The target is a bacterial heavy metal transporter, or possibly one domain of it.

Target sequence: MEKKTYSVPAISCGHCVRAIVNELEDLPGVGQITGDADGKTVTVSFEAPATPDLIQSKLAEIGYPAAALS

Starting minibinder sequence: SKRRIVREIIEIIRIMAREAGLSPRTARNHINIAREVLEDGSEEEARAMKAHHVEFGERVFRERGLPREAEALRRAFQ

Backbone model:
């Protein structure tokens, strides 16, 4: 199982994090999800069939696009 | 007021579901979260969430090739 942290600048409060968790947790292969409202990040544990690109696409689809990390 | 802002958030989400193809599941999730802001969030959180949903709706309309609808959404709720 892999982990990846996404920068999500649209996060403004804990309610935003809960919205993201609710959407991502239903993706096949996604395990634990941890959000940091102050840091505007979401850390996702996952395995196949989930991939980093699928998770990133889902974040954009639900209105919380991940920013480029560099 | 917080109550009015939350009503506007819910209206934006419903417009996206009806007119921009936002899935019913995503719409329901976002509406439920907006209701939570009404119960235990601040007015500042509600304003930030409204601004987010205006930007989200505008982006979804533009991605669907509906730029007039994107502009109308921003004007109606800015």
């Amino acid at each position: 199982m892999e982990k990846k942290t996404y920068s999500v600048p649209a996060i403004s409060c804990g309610h935003c994090v809960r919205a993201i968790v609710n959407e991502l947790e239903d993706l096949p292969g996604v395990g634990q999800i941890t959000g940091d409202a102050d840091g505007k990040t979401v850390t996702v544990s996952f395995e196949a069939p989930a991939t980093p690109d699928l998770i990133q696409s889902k974040l954009a689809e639900i209105g919380y696009p991940a920013a480029a990390l560099s | 007021s917080k109550r009015r802002i939350v009503r506007e958030i819910i209206e934006i989400i419903r417009i996206m579901a009806r007119e921009a193809g936002l899935s019913p599941r995503t719409a329901r999730n976002h509406i439920n979260i907006a209701r939570e802001v009404l119960e235990d969030g601040s007015e500042e959180e509600a304003r930030a969430m409204k601004a987010h949903h205006v930007e989200f709706g505008e982006r979804v309309f533009r991605e669907r090739g509906l730029p007039r609808e994107a502009e109308a959404l921003r004007r109606a709720f800015q």

Every structure and binding effect here is a computed prediction, presumably a reasonable guess, and none has been measured.

How does predicted binding shift, if at all, with the binder edit Asp40 to Thr? It stays about level, so the starting design remains the parent sequence, the best design so far. At this position in helix 2, either side chain hydrogen-bonds to the target's His15, which may explain the tie. Binder Arg59 loses its hydrogen bond to the backbone of target Gly63 at no evident cost.

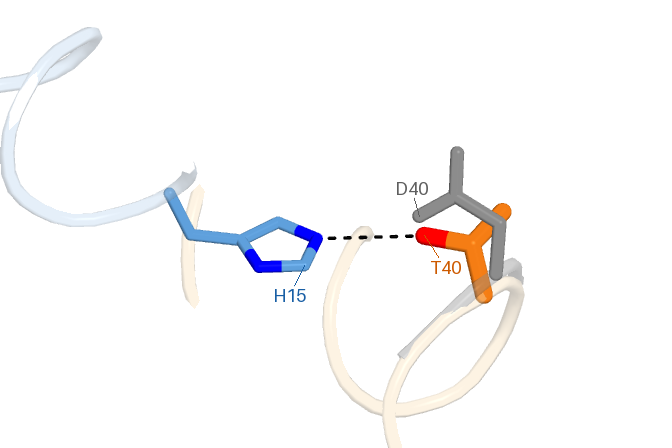
Asp40 to Thr beside target His15, with the old side chain in gray, the new one in orange and the target in blue. The close-ups each come from a single predicted structure, whose polar contacts are dashed; the text counts only contacts that most of the models share.

Is the His30 to Tyr mutant predicted to bind more strongly than the parent sequence? Yes, far more strongly, and the edit is carried forward. In helix 2, histidine hydrogen-bonds to the backbone of target Ile62 and rests against target Tyr64. Tyrosine keeps that bond but packs against the target's Ala19 and Ile62 instead. Its longer ring probably covers this nonpolar patch better while still offering a polar tip.

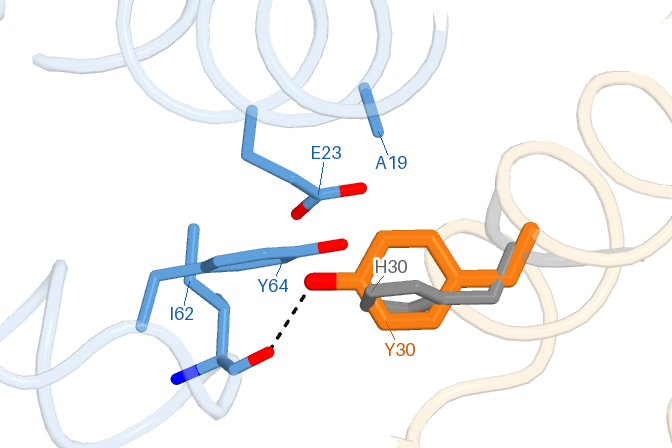
His30 to Tyr with target Ala19, Glu23, Ile62 and Tyr64.

Might a mutant with Asp40 to Glu, Lys50 to Arg and Phe61 to Leu be expected to bind more poorly? No, it should bind better, and it becomes the parent sequence. Position 40 gives up its bond to target His15, and positions 50 and 61, in helix 3, make no lasting target contact before or after. Elsewhere, binder Leu22 and Thr26 now lean on target Ile62, and binder Met49 on target His15, while binder Phe56 leaves target Ile62. The gain may be indirect, and no single edit can claim it.

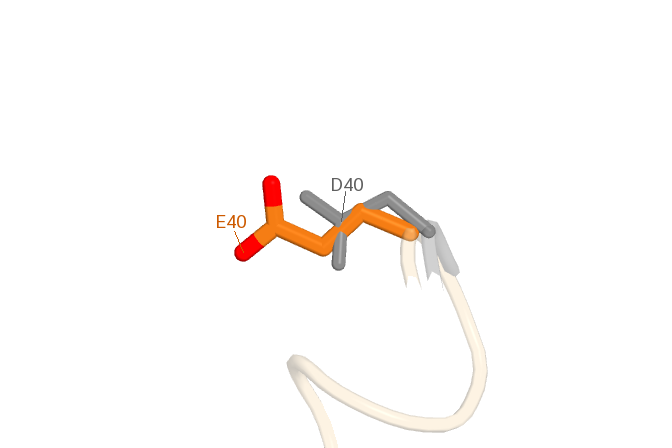
Asp40 to Glu, with the old binder laid onto the new pose and no target residue near enough to draw.

Does Arg59 to Thr leave the target more firmly bound? No, about as firmly in the prediction, and the edit is not kept. The short threonine in helix 3 loses arginine's hydrogen bond to the backbone of target Gly63. Binder Val60 settles against that glycine and binder Tyr30 against target Tyr64, perhaps making up the difference.

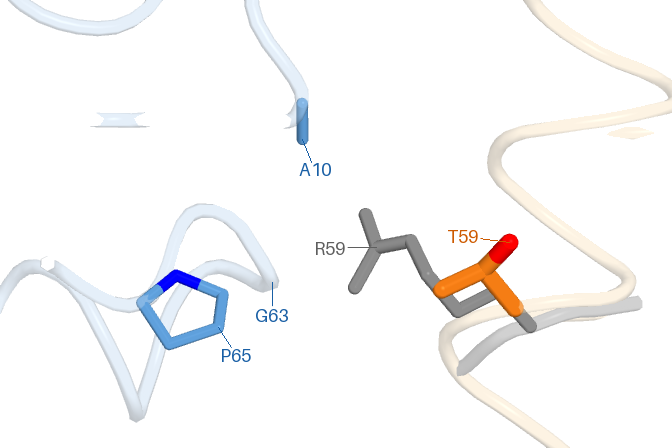
Arg59 to Thr with target Ala10, Gly63 and Pro65.

In what direction, if any, would Ile33 to Val, His52 to Tyr and Phe56 to Tyr move predicted binding? Steeply downward, with no reliable placement on the target. In the parent sequence, Ile33 in helix 2 packs against the target's His15, Arg18 and Ala19. In helix 3, His52 hydrogen-bonds to target Ser12 and Tyr64, and Phe56 lies on target Gly63 and Tyr64. Shrinking the isoleucine or enlarging either ring could spoil a close fit.

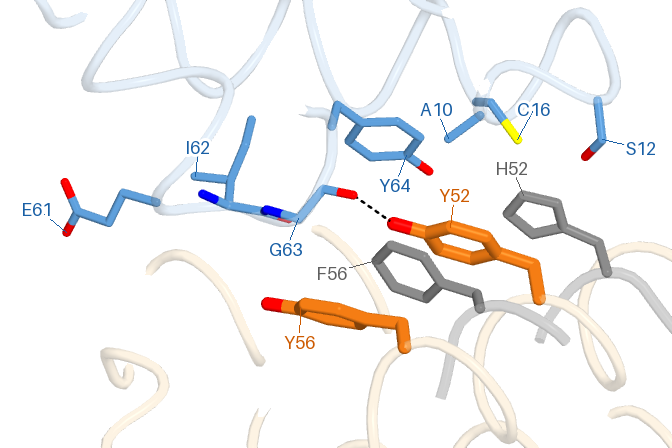
His52 to Tyr and Phe56 to Tyr amid target Ser12, Cys16, Ile62, Gly63 and Tyr64.

If Asn29 to Thr, Phe56 to Met and Arg59 to Phe were made, would binding suffer? Yes, it is predicted to suffer badly. Asn29, in helix 2, hydrogen-bonds to the target's Asn22, Glu23 and Ala19 backbone, whereas threonine reaches only the glutamate. Met56 keeps contact with target Tyr64 but leaves target Gly63, and Phe59 trades a hydrogen bond for packing on target Pro65. Binder Arg64 also loses its backbone bonds to the target. The thinner polar network is a plausible cause, though the edits cannot be separated.

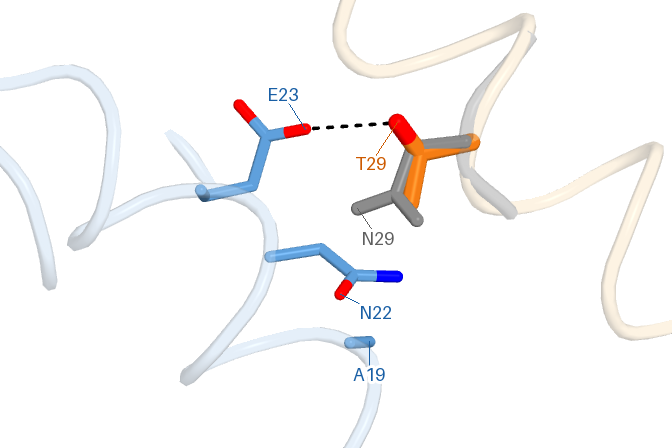
Asn29 to Thr with target Ala19, Asn22 and Glu23.

How does binding shift with Tyr30 to His, Phe56 to Trp and Gly57 to Ala? The prediction falls sharply. His30 keeps the bond to the backbone of target Ile62 but leaves target Ala19. The bulkier Trp56 moves from target Tyr64 toward target Ile62, and position 57 stays out of contact. Undoing the helpful tyrosine edit probably accounts for part of the loss.

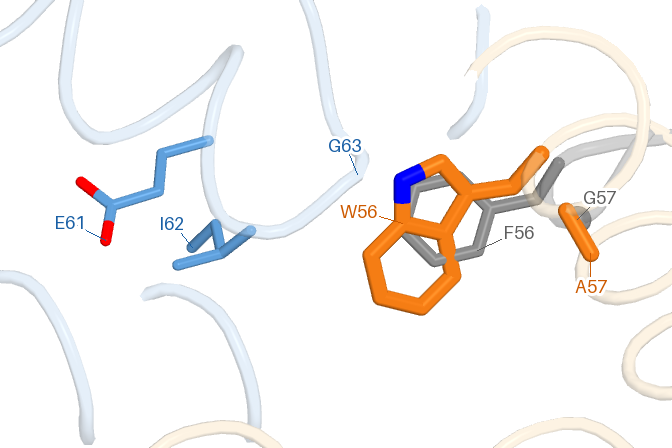
Phe56 to Trp and Gly57 to Ala near target Glu61, Ile62 and Gly63, with the old binder laid onto the new pose.

Is the mutant with only Phe56 to Tyr a stronger binder than the parent sequence? No, it is predicted to be far weaker. Tyrosine gains hydrogen bonds to the backbone of target Glu61 and Ile62, but its ring leaves target Tyr64. Binder Leu22 and Thr26 lose their packing on target Ile62, and binder His52 its bond to target Ser12. Satisfying the added hydroxyl seems to disturb the surrounding fit, so new hydrogen bonds need not mean a better design.

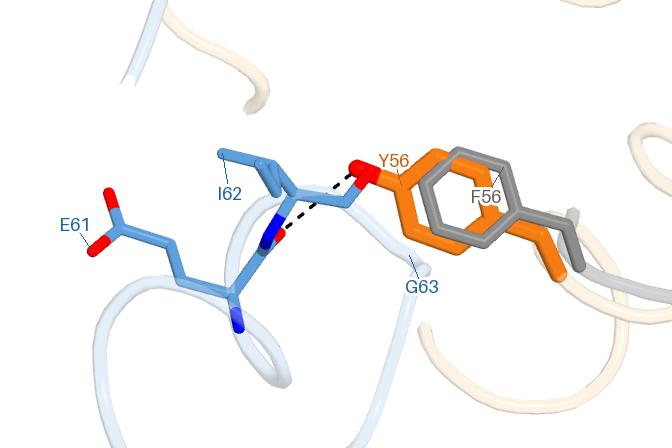
Phe56 to Tyr near target Glu61, Ile62 and Gly63, with the old binder laid onto the new pose.

Might Ile33 to Phe, Glu45 to Gln and Arg64 to Gln be expected to weaken binding? Yes, severely, and no dependable complex emerges. Phenylalanine may be too large for the place isoleucine fills against the target's His15, Arg18 and Ala19. In helix 3 of the parent sequence, Glu45 only grazes target His15, but Arg64 hydrogen-bonds to the backbone of target Ala60 and Glu61, which a shorter, neutral glutamine might miss.

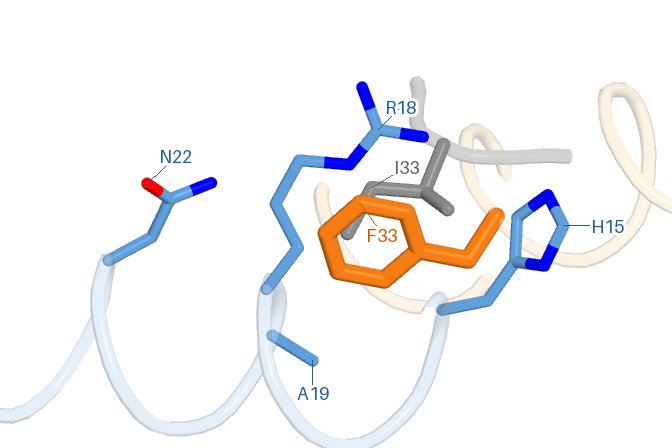
Ile33 to Phe with target His15, Arg18, Ala19 and Asn22.

Do Arg25 to Lys, Ala48 to His and Met49 to Leu leave the target more firmly bound? No, less firmly according to the prediction. Lys25, in helix 2, keeps the salt bridge to target Asp26 and adds one to target Glu23. In helix 3, His48 brushes target Ser12, while Leu49 gives up methionine's packing on target His15. Binder Leu22 and Thr26 come off target Ile62 and binder His52 loses its bond to target Ser12, which may outweigh the extra charge pairing.

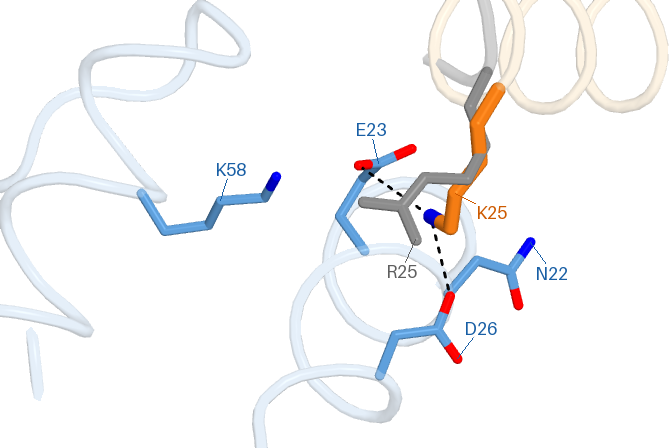
Arg25 to Lys with target Asn22, Glu23, Asp26 and Lys58.

In what direction, if any, would Phe56 to His move predicted binding? Downward, though less steeply than with tyrosine. Histidine stays on target Gly63 and Tyr64 and hydrogen-bonds to the glycine's backbone, while binder Arg59 loses its own bond there. Staying in place may soften the loss, but a smaller, more polar ring apparently suits this surface less well than phenylalanine.

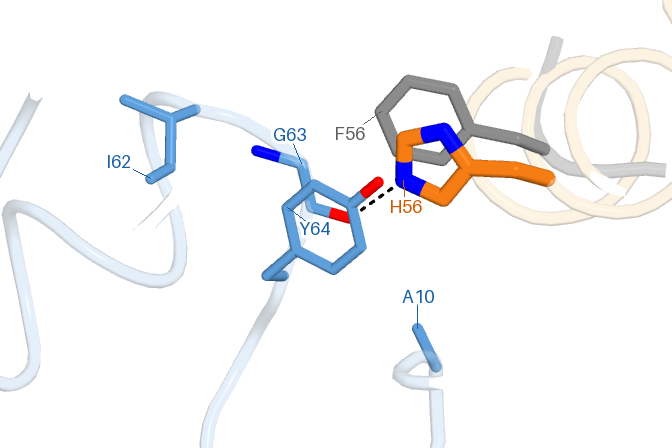
Phe56 to His with target Ala10, Ile62, Gly63 and Tyr64.

If Tyr30 to Lys, Ala48 to Glu and Phe56 to Trp were made, would binding suffer? Yes, a large loss is predicted, and the binder sits differently. Lys30 still bonds to the backbone of target Ile62 but leaves target Ala19, and Glu48 merely skims target Ser12. Trp56 again abandons target Tyr64, this time bonding to the backbone of target Glu61. Replacing both well-seated rings probably unsettles the interface.

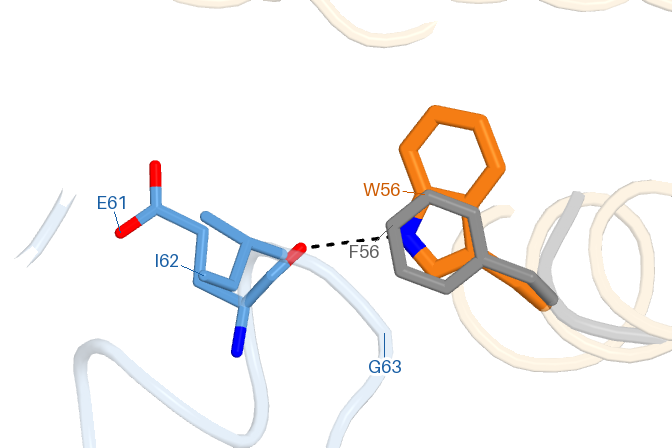
Phe56 to Trp near target Glu61, Ile62 and Gly63, with the old binder laid onto the new pose.

How does binding shift with Tyr30 to Ile alone? It is predicted to drop a long way, and the binder changes position. Isoleucine hardly reaches target Ile62, cannot hydrogen-bond to its backbone through the side chain, and loses the packing on target Ala19. Being hydrophobic is evidently not enough here; tyrosine's length, flat ring and hydroxyl may all contribute.

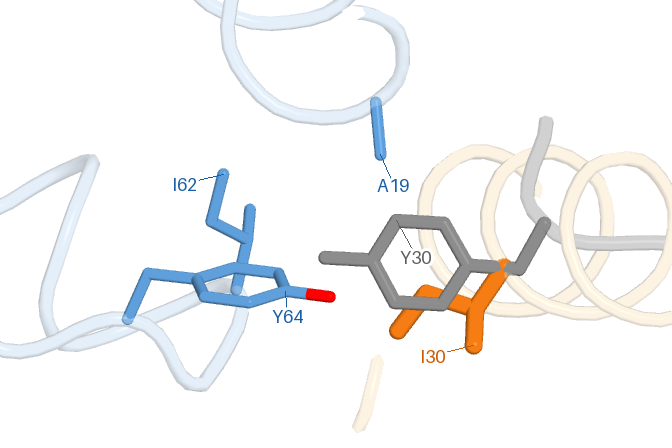
Tyr30 to Ile with target Ala19, Ile62 and Tyr64.

Is a mutant with Thr26 to Lys, Asn29 to Tyr and His52 to Trp stronger than the parent sequence? No, it is predicted to be much weaker, with no trustworthy binding arrangement. In the parent sequence, Thr26 in helix 2 and its neighbor Asn29 hydrogen-bond to target Glu23, while His52 fits against the target's Ser12, Cys16 and Tyr64. Each replacement is larger, so crowding and lost hydrogen bonds are both plausible.

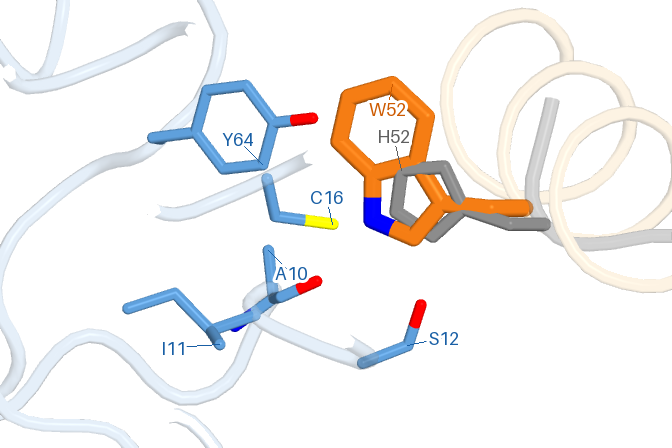
His52 to Trp near target Ser12, Cys16 and Tyr64, with the mutant laid onto the earlier design's pose.

Might Tyr30 to Phe, Phe56 to Tyr and Arg59 to Gln be expected to give poorer binding? Yes, much poorer. Phe30 packs on target Ala19 and Ile62 but lacks the hydroxyl for the backbone bond, and Gln59 makes no lasting contact. Tyr56 once more leaves target Tyr64 and bonds to the backbone of target Glu61. That edit is very costly alone, so this mutant cannot show what the hydroxyl at position 30 is worth.

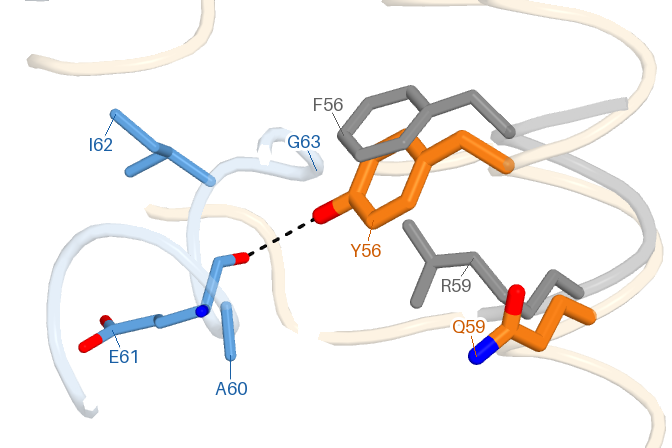
Phe56 to Tyr and Arg59 to Gln near target Ala60, Glu61, Ile62 and Gly63, with the old binder laid onto the new pose.

Do Arg25 to Gln, Tyr30 to Glu and Arg64 to Glu leave the target more firmly bound? No, far less firmly in the prediction, which finds no convincing complex. Glutamine lacks the charge for Arg25's salt bridge to target Asp26. Glu30 replaces a ring on a nonpolar patch with a negative charge, and Glu64 cannot donate hydrogen bonds as arginine does. The added negative charge probably also suits this acidic part of the target poorly.

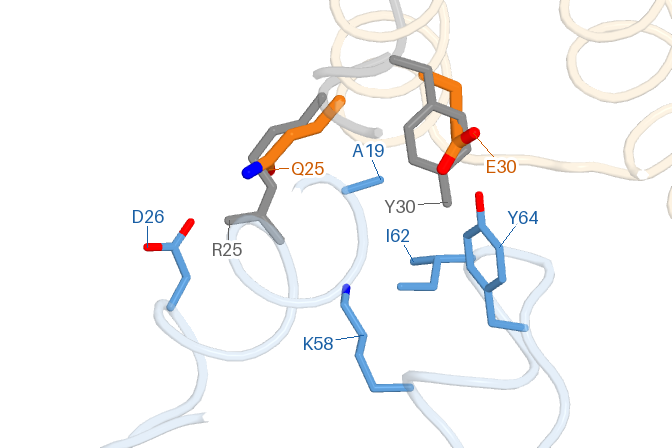
Tyr30 to Glu and Arg25 to Gln with target Ala19, Asp26, Lys58, Ile62 and Tyr64.

In what direction, if any, would Tyr30 to Trp, Ile33 to Leu and Arg59 to Ile move predicted binding? Far downward, leaving the binder's placement uncertain. Tyr30 and Ile33 both pack against target Ala19 in the parent sequence, so a wider ring beside a differently branched side chain may not fit. Isoleucine cannot make Arg59's bond to target Gly63, but the threonine mutant suggests that bond is dispensable.

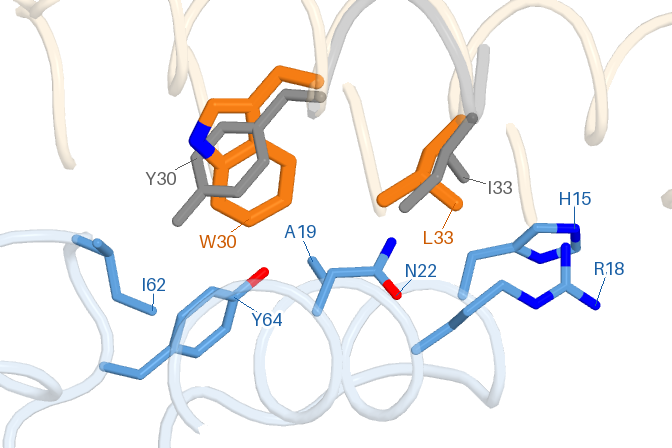
Ile33 to Leu and Tyr30 to Trp with target His15, Arg18, Ala19, Ile62 and Tyr64.

If Leu38 to Gly, Met49 to Leu and Glu69 to Leu were made, would binding suffer? No, it is predicted to improve, and all three edits are kept. Positions 38 in helix 2 and 69 in helix 4 have no lasting target contact either way. Leu49 only grazes target Cys13 and His15, where methionine packed on the histidine, and binder Tyr30 gains contact with target Tyr64. These contacts do not readily explain the gain, and Met49 to Leu also appears in a weaker mutant.

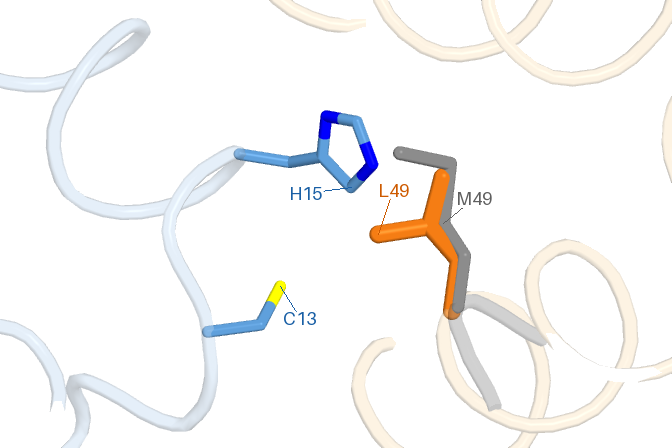
Met49 to Leu with target Cys13 and His15.

That mutant is the best design overall, predicted to bind far better than the start through a confidently modelled interface. It carries His30 to Tyr, Leu38 to Gly, Asp40 to Glu, Met49 to Leu, Lys50 to Arg, Phe61 to Leu and Glu69 to Leu.

Final sequence: SKRRIVREIIEIIRIMAREAGLSPRTARNYINIAREVGEEGSEEEARALRAHHVEFGERVLRERGLPRLAEALRRAFQ

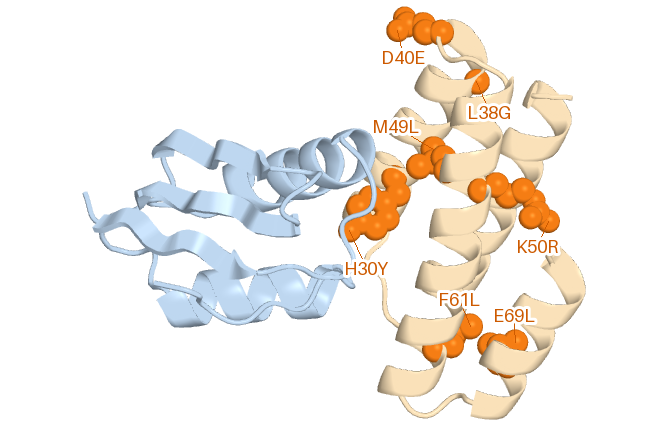
The whole final complex, with the target in pale blue, the binder in pale orange and side chains that differ from the start as orange spheres.

Against this target, the predictions most clearly favor two aromatic residues on the binder. Tyr30 packs on target Ala19 and Tyr64 while hydrogen-bonding to the backbone of target Ile62, and Phe56 lies on target Gly63 and Tyr64. Histidine or isoleucine at 30 and tyrosine or histidine at 56 each fare worse as the sole difference.

Around these rings, the favored designs keep nonpolar Leu22 on target Ile62, and Ile33 and Val37 on target His15. Compact polar side chains supply hydrogen bonds: Thr26 and Asn29 to target Glu23, and His52 to target Ser12 and Tyr64. Positive Arg25 pairs with target Glu23 and Asp26, negative Glu36 with target Arg18, and Arg64 reaches the backbone of target Ala60 and Glu61. These preferences are less certain, because the positions change only in combination or not at all. Binder positions 40 and 59 appear more tolerant. The predictions argue against adding bulk at closely fitted positions, bringing negative charge toward the target's acidic residues, and gaining a polar contact at the expense of packing around the target's Ile62 and Tyr64.